Researcher: What surface does the binder cover?

Modeller: A stretch of strands, with a neighbouring helix and loops, on the type I-E CRISPR-associated protein Cas6/Cse3/CasE from Corynebacterium. All structures and effects here are computed predictions, not measurements.

Researcher: The target sequence is MYLHHTTIPVPKNMQYSSGNRLIMSLFGQKNGQNRSEMKILWRFEEDQGKFLVQSAQPPVFYTPGMESQEVNIQAPVTGTEVEFRITINSVRRKTGRSDGHITHRQCSQYPRSDDPFDSEAIDFVRGRLSRFFTAESIQIDYQYHRVVDGKMRTRLDTVEGIGTVSDSEKLYLALIGGVGKSKSFGSGLLTIDPL

The starting minibinder is MDFEEFLRAWREFRDLFLAYPALREKLIEEFPEFSAMFLKFIVHGSREERDRLRRELEEFLDRFRPESPAEVRLRNKVEFLLRVLEQYARR

The two are predicted to dock like this:
Amino acid sequence: MYLHHTTIPVPKNMQYSSGNRLIMSLFGQKNGQNRSEMKILWRFEEDQGKFLVQSAQPPVFYTPGMESQEVNIQAPVTGTEVEFRITINSVRRKTGRSDGHITHRQCSQYPRSDDPFDSEAIDFVRGRLSRFFTAESIQIDYQYHRVVDGKMRTRLDTVEGIGTVSDSEKLYLALIGGVGKSKSFGSGLLTIDPL
Amino acid sequence: MDFEEFLRAWREFRDLFLAYPALREKLIEEFPEFSAMFLKFIVHGSREERDRLRRELEEFLDRFRPESPAEVRLRNKVEFLLRVLEQYARR
């Protein structure tokens, strides 16, 4: 499938949480087109100060330093070793009970750690990718989290690693459609490069 | 780019990075390209080539003291490359 990869320099003083609004403005929703038809997946590239966006169509508006290219999304055959990079949302919604009322709270799937090789975080990521990868070496590159009123609203881990393709067809679907939930928060865009 | 050409390019990057702290933020933006080449030579290279890459990365870590969050992440990426080297040494 042909899609577009666009890099967008992050404006000065922009918060990660405003990324979706910026991206949707630049990709302009047309009459009759919904978000799922746009196929927007994105993530923050911290070291480059840019958003990386995958989309069905190129941007409608261009700002200085934006670059966009058409890419043919393909999955390597089973057994191929690849490097990969992805931002994954690790927040889940817990349902509880208090005084006969149902309550909801957000919590991380694993403890916070400053260790880029934390085994619980790595095991979580490995599990998320296991339908199409065997991920063997994983490093946590960047972590973002946001807490509002004592609730964790967002926790995003950007990870990179090496994987061996175990299911090329499922990998293809993951490359096009993303991995997991919270895509409007900049998670689920999987990118790969054959080694 | 062949292995010797890559090592020459890496050493130029390293020397600039260590000598000029003011350039580090810009140089960090270029590191993904070096990381990708390290991984390709680790996966496909000879035992001797892997040993030379290990020495390059270990020497860099010995001389580099992170002073910013971005520099800490760079150090972690170099540690990741060393872990991949260790993985491939056992194959």
């Amino acid at each position: 499938m042909y899609l577009h990869h666009t890099t967008i320099p992050v404006p000065k003083n922009m918060q990660y949480s405003s990324g979706n609004r910026l991206i949707m403005s630049l990709f302009g929703q047309k009459n009759g087109q919904n978000r799922s038809e746009m196929k927007i997946l994105w993530r923050f590239e911290e070291d480059q100060g840019k958003f990386l966006v995958q989309s069905a169509q190129p941007p409608v508006f261009y700002t200085p330093g934006m670059e966009s290219q058409e890419v043919n999304i393909q999955a390597p055959v089973t057994g191929t070793e690849v490097e990969f990079r992805i931002t994954i949302n690790s927040v889940r919604r817990k349902t509880g009970r208090s005084d006969g009322h149902i309550t909801h709270r957000q919590c991380s799937q694993y403890p916070r750690s400053d260790d880029p090789f934390d085994s619980e975080a790595i095991d979580f990521v490995r599990g998320r990718l296991s339908r199409f990868f065997t991920a063997e070496s994983i490093q946590i590159d960047y972590q973002y989290h946001r807490v509002v009123d004592g609730k964790m609203r967002t926790r995003l881990d950007t990870v990179e690693g090496i994987g061996t393709v175990s299911d090329s067809e499922k990998l293809y679907l993951a490359l096009i459609g993303g991995v997991g939930k919270s895509k409007s928060f900049g998670s689920g865009l999987l990118t790969i490069d054959p080694l | 780019m062949d292995f010797e050409e890559f090592l020459r390019a890496w050493r130029e990057f390293r020397d600039l990075f260590l000598a000029y702290p003011a350039l580090r933020e810009k140089l960090i933006e270029e590191f993904p390209e070096f990381s990708a080449m390290f991984l390709k030579f680790i996966v496909h290279g000879s035992r001797e080539e892997r040993d030379r890459l290990r020495r390059e990365l270990e020497e860099f870590l010995d001389r580099f003291r992170p002073e910013s969050p971005a520099e800490v992440r760079l150090r972690n990426k170099v540690e990741f490359l060393l872990r991949v080297l260790e993985q491939y040494a056992r194959r």

For the first step, estimate whether F80Y with R91V improves, impairs or maintains binding.

Modeller: It likely impairs it. On binder helix 4, Tyr80 keeps the phenylalanine's packing and adds a hydrogen bond to target Ser137's backbone. At the binder's tail, Val91 loses arginine's salt bridges to target Glu81 and Glu136, which may outweigh that gain. The start remains the working design.

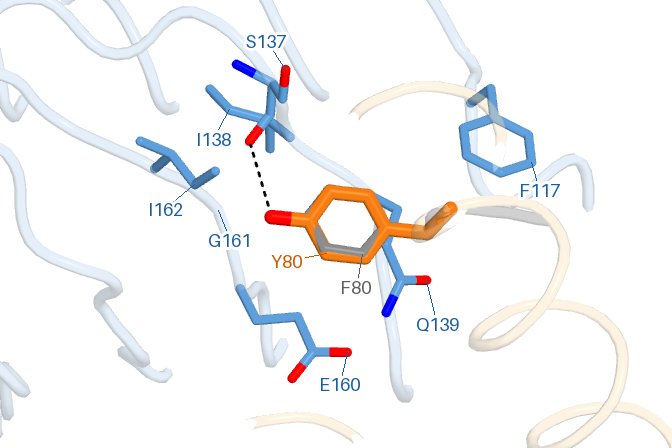
F80Y near target Phe117 and Ser137, with the old side chain gray, the new orange and target residues blue. Each close-up shows one of several predicted models, with close polar atoms joined by dashes; the text counts only contacts that most of the models share.

Researcher: Does F80L with R83H weaken binding?

Modeller: Yes, greatly, in the prediction. Binder Phe80 and Arg83 both rest against target Phe117, and Phe80 also covers target Ser137, Ile138, Gln139 and Gly161. Smaller side chains may leave this patch underfilled, but the variant cannot be placed reliably.

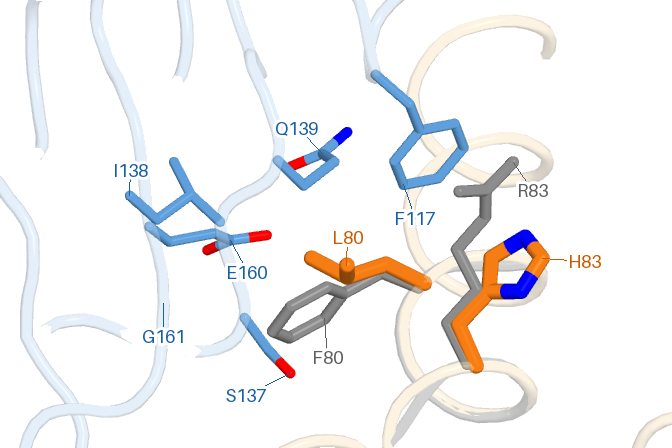
F80L and R83H overlaid on the earlier pose, near target Phe117 and Ile138.

Researcher: If E79I and Q87P were made, would binding suffer?

Modeller: Yes, predicted binding suffers. Ile79 still meets target Phe117, but Pro87 loses glutamine's hydrogen bonds to target Glu136 and Ser137, and binder Arg91 loses its bridge to target Glu81. Proline may also distort helix 4.

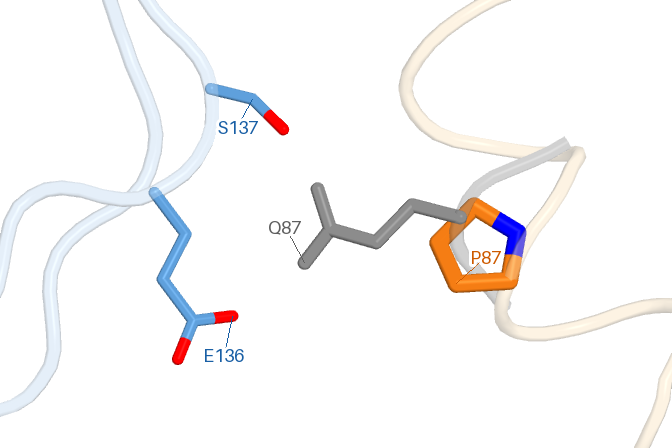
Q87P near target Glu136 and Ser137.

Researcher: Up, down or flat: how does N76Y with R91L affect binding?

Modeller: Down, as modelled. Tyr76 on helix 4 lies against target Pro116, as asparagine does. Uncharged Leu91 forfeits the bridges to target Glu81 and Glu136, a plausible cost.

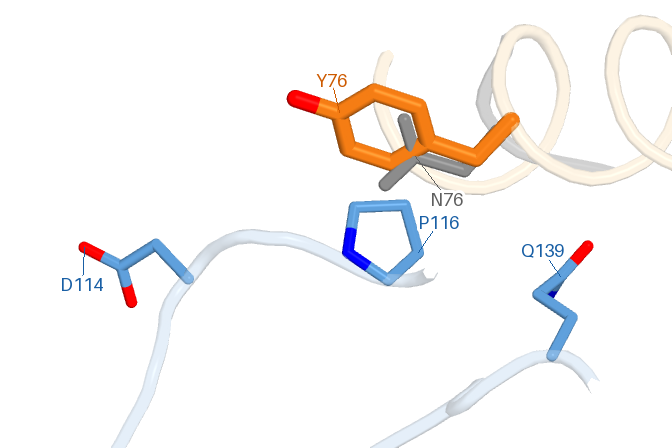
N76Y near target Asp114, Pro116 and Gln139.

Researcher: What is your estimate for R8D with N76R?

Modeller: It likely impairs binding. Position 8, on helix 1, makes no lasting target contact either way, and Arg76 stays against target Pro116. Binder Arg73 gains a hydrogen bond to target Asp141's backbone, but binder Glu79 and Phe80 leave target Phe117, suggesting an unfavourable shift.

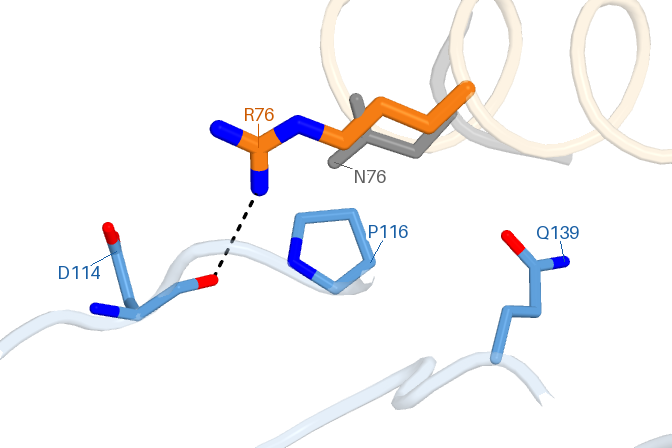
N76R near target Asp114, Pro116 and Gln139.

Researcher: Does R73N with R83Y weaken binding?

Modeller: Yes, it is predicted to. On helix 4, Asn73 trades arginine's salt bridges to target Glu46 and Asp47 for a hydrogen bond to target Asp141's backbone. Tyr83 keeps target Phe117 and adds Ser137, but binder Ile28, Glu79 and Gln87 lose contacts. The missing charge may matter.

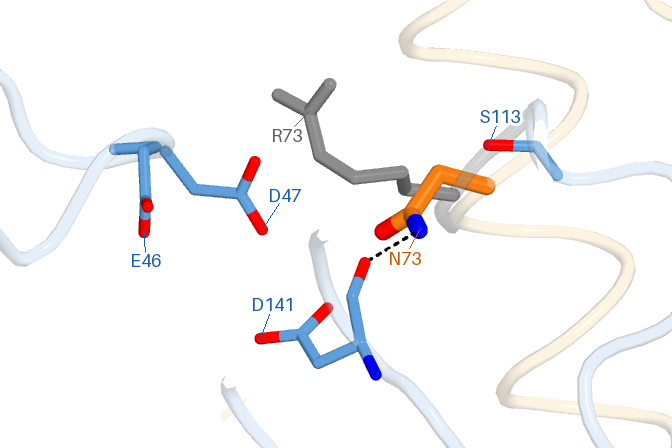
R73N near target Glu46, Asp47 and Asp141.

Researcher: Would binding suffer with V43I and R83S?

Modeller: Yes, a large loss is expected. Val43 on helix 2 only grazes target Glu81 and Leu195, while Arg83 leans on target Phe117. Serine may be too short to do likewise, though the variant's placement is too uncertain to tell.

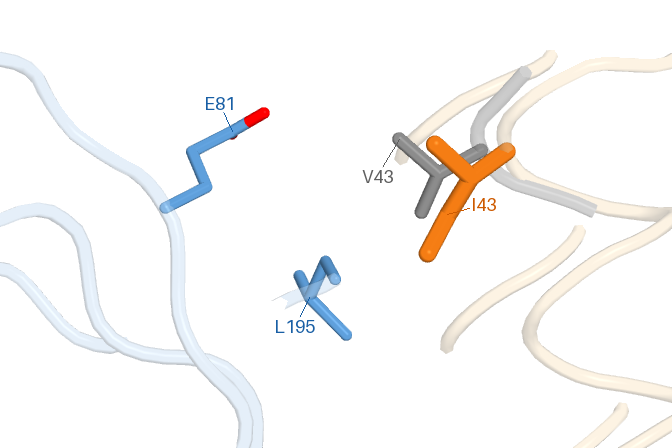
V43I near target Glu81 and Leu195.

Researcher: Up, down or flat for P32H with K77L?

Modeller: Far down in predicted binding, with no dependable arrangement. Pro32 on helix 2 just brushes target Gln48. Lys77 on helix 4, despite nearby target Arg85, bridges to target Asp141 and Glu160, which leucine cannot do.

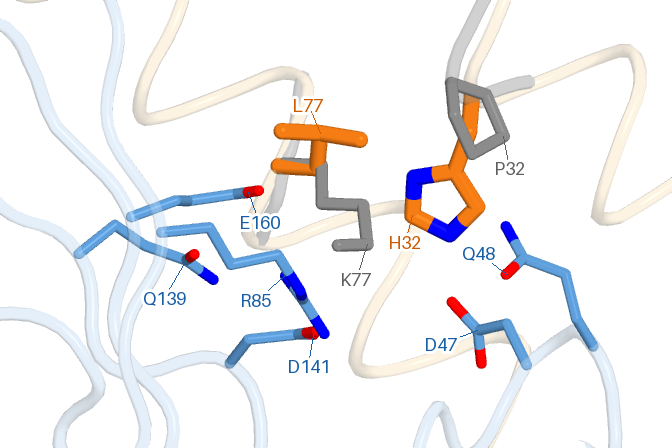
K77L and P32H overlaid on the earlier pose, near target Gln48, Asp141 and Glu160.

Researcher: Estimate the effect of Y88R with R90G.

Modeller: It likely improves binding. On helix 4, Tyr88's hydrogen bond to target Glu81 gives way to Arg88's salt bridges with Glu81 and Glu136. That may outweigh binder Gln87 losing target Glu136 and binder Arg91 losing target Glu81. Position 90 has no stable contact either way. This becomes the working design.

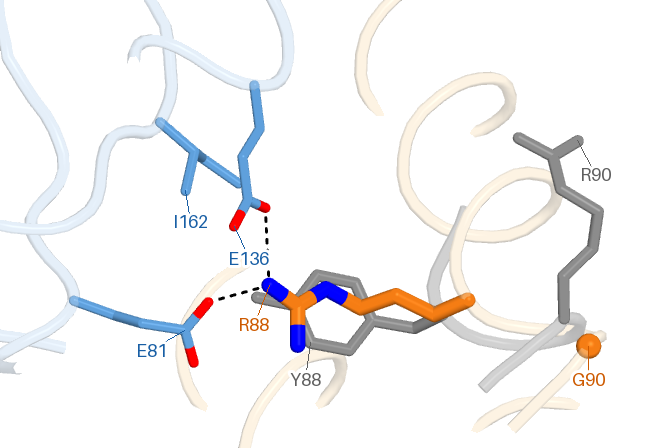
Y88R and R90G, with target Glu81, Glu136 and Ile162.

Researcher: From there, does N76R with R83W weaken binding?

Modeller: Yes, sharply, as computed. Arg76 only skims target Pro116, where asparagine packs. Trp83 keeps target Phe117 and adds Ser137, but binder Glu79 and Gln87 lose those respective partners. The bulkier pair may displace its neighbours.

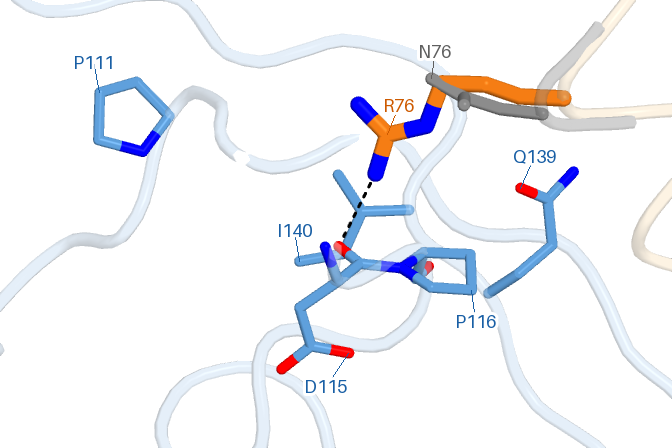
N76R near target Asp115, Pro116 and Gln139.

Researcher: If K77L and R83V were made, would binding suffer?

Modeller: Yes, severely, by prediction. Leucine cannot keep lysine's bridges to target Asp141 and Glu160, and valine may not reach target Phe117 as arginine does. Without a trustworthy complex, that remains inference.

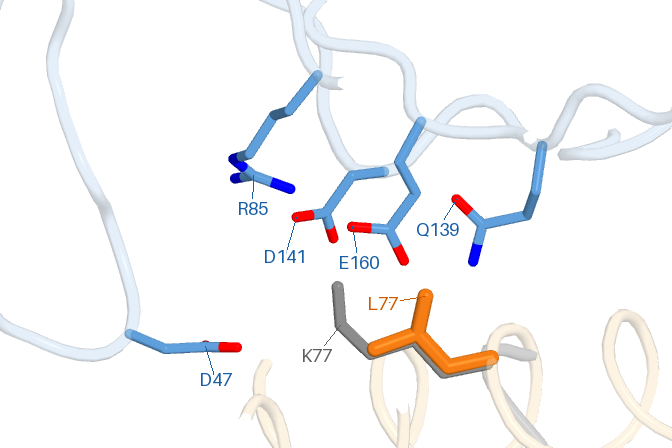
K77L overlaid on the earlier pose, near target Arg85, Asp141 and Glu160.

Researcher: Which way does N76M with Q87H move binding?

Modeller: Far down, as modelled. Met76 leaves target Pro116 for faint contact with Gln139 and Ile140, and His87 loses the hydrogen bond to target Ser137. Contacts with target Asp47 and Phe117 also go, suggesting wider loosening.

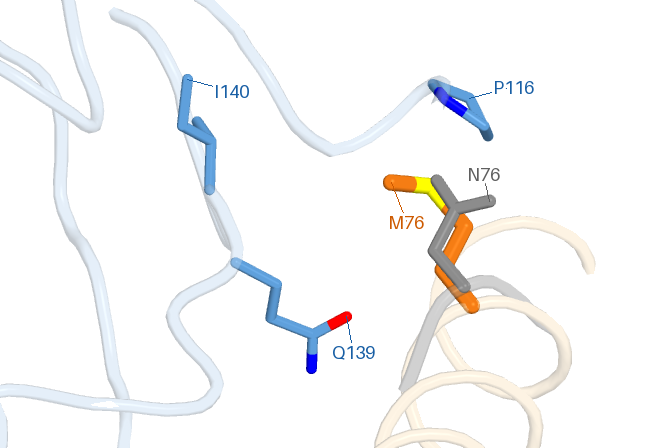
N76M near target Pro116, Gln139 and Ile140.

Researcher: Would E29Q with S35K improve, impair or maintain binding?

Modeller: The prediction is an improvement. On helix 2, Gln29 rests against target Gln48, replacing Glu29's backbone hydrogen bond. Ser35 has no regular partner, whereas Lys35 hydrogen-bonds to target Gln139 and bridges to Glu160. Both replacements make the binder less negative, which may suit this acidic surface, and both are kept.

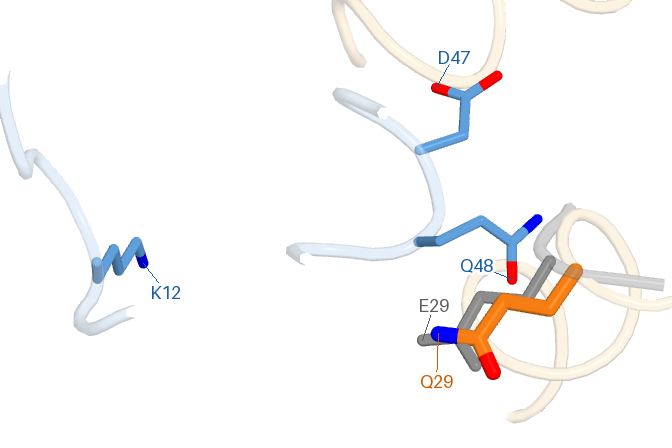
E29Q near target Lys12, Asp47 and Gln48.

Researcher: Does R73K with F80S weaken binding?

Modeller: Yes, the predicted drop is large. Lys73 preserves the bridges to target Glu46 and Asp47, but Ser80 keeps only target Phe117 and Gln139 from the ring's patch. Helix 2 gains contacts with target Glu83 and Leu195 while losing packing against Asp47 and Gln48. Losing the ring seems the likelier cause.

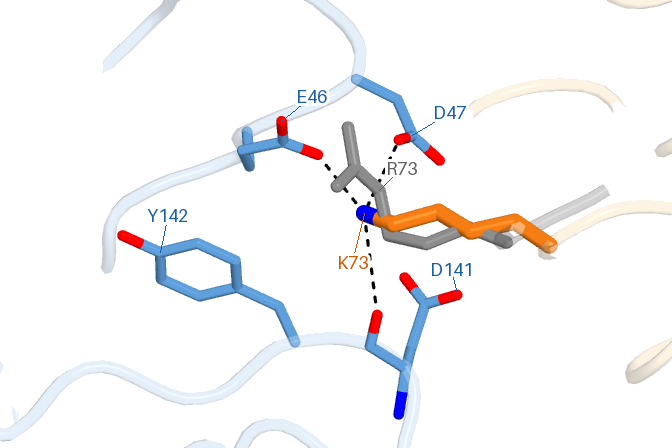
R73K near target Glu46, Asp47 and Asp141.

Researcher: Would binding suffer with A36S and Q87E?

Modeller: No, it is expected to improve. On helix 2, Ala36 hardly reaches target Glu83, whereas Ser36 hydrogen-bonds to it. Glu87 retains glutamine's bond to target Ser137. The new hydroxyl may explain the gain, though this step doesn't isolate it. Both join the working design.

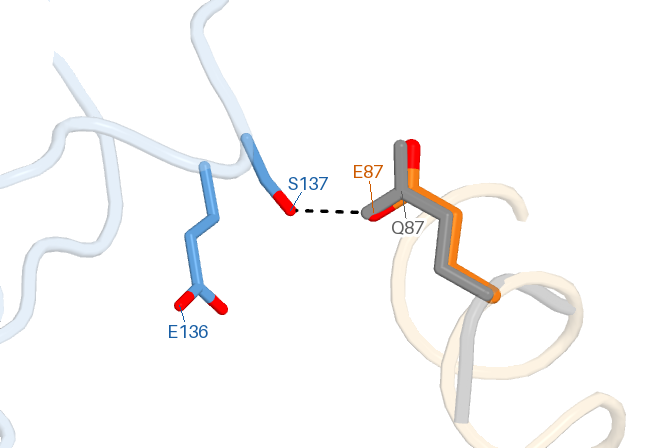
Q87E near target Glu136 and Ser137.

Researcher: Up, down or flat for R73N with R83L?

Modeller: Steeply down, in the prediction. Leu83 still meets target Phe117. Asn73 hydrogen-bonds to target Asp141, probably a poor exchange for arginine's bridges to Glu46 and Asp47.

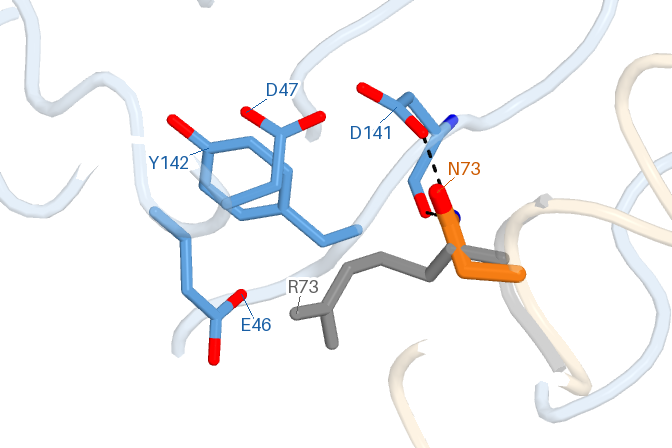
R73N near target Glu46, Asp47, Asp141 and Tyr142.

Researcher: What do you estimate for R73Q with E79N?

Modeller: It likely impairs binding greatly. Neutral Gln73 bonds to target Asp141's backbone but loses those same bridges, and Asn79 nearly leaves target Phe117. Helix 2 also loses contacts with target Asp47 and Gln48. A bridge gained between binder Lys77 and target Glu160 apparently cannot compensate.

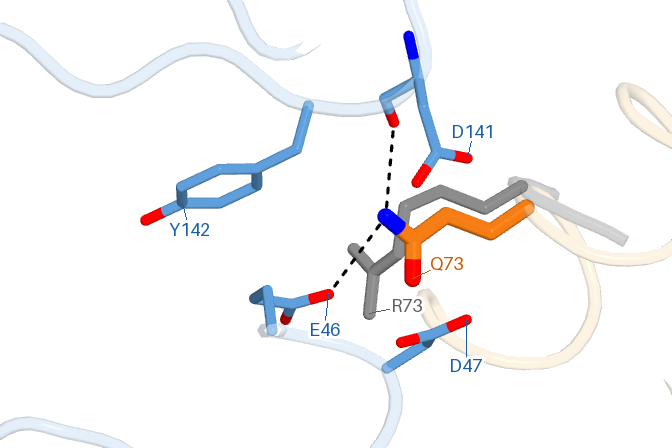
R73Q near target Glu46, Asp47 and Asp141.

Researcher: Does Q29A with E87A weaken binding?

Modeller: No, predicted binding looks about the same. Ala29 keeps the packing and backbone hydrogen bond with target Gln48. Ala87 loses its bond to target Ser137, suggesting that bond contributes little. The working design stays unchanged.

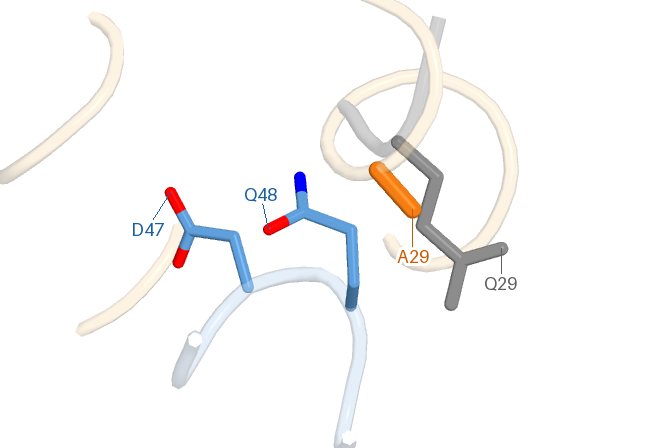
Q29A near target Asp47 and Gln48.

Researcher: Which design comes out best overall?

Modeller: The one carrying E29Q, S35K, A36S, Q87E, Y88R and R90G. It is predicted to bind far better than the start, with a confidently modelled interface. Its sequence is MDFEEFLRAWREFRDLFLAYPALREKLIQEFPEFKSMFLKFIVHGSREERDRLRRELEEFLDRFRPESPAEVRLRNKVEFLLRVLEERAGR

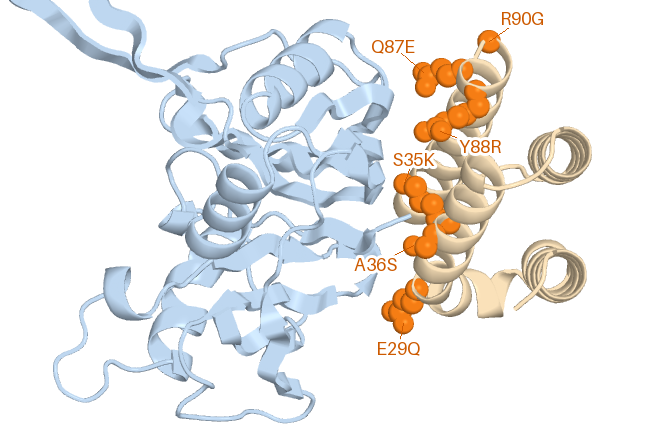
The final complex, with the target pale blue, the binder pale orange and changed side chains as orange spheres.

Researcher: What does this target want from a binder?

Modeller: The predictions favour a packed centre flanked by positive charges, though paired replacements leave individual contributions uncertain. On helix 4, that means an aromatic ring at 80 and Arg83 over target Phe117, with compact Asn76 against target Pro116. Binder Arg73, Lys77, Arg88 and Arg91 meet the target's acids. On helix 2, Lys35 and Ser36 engage target Glu160 and Glu83.

Binder positions 29 and 87 appear to tolerate alanine. The predictions argue against neutralising 73, 77 or 91, shrinking 80, replacing Arg83, enlarging 76, or putting proline or histidine at 87.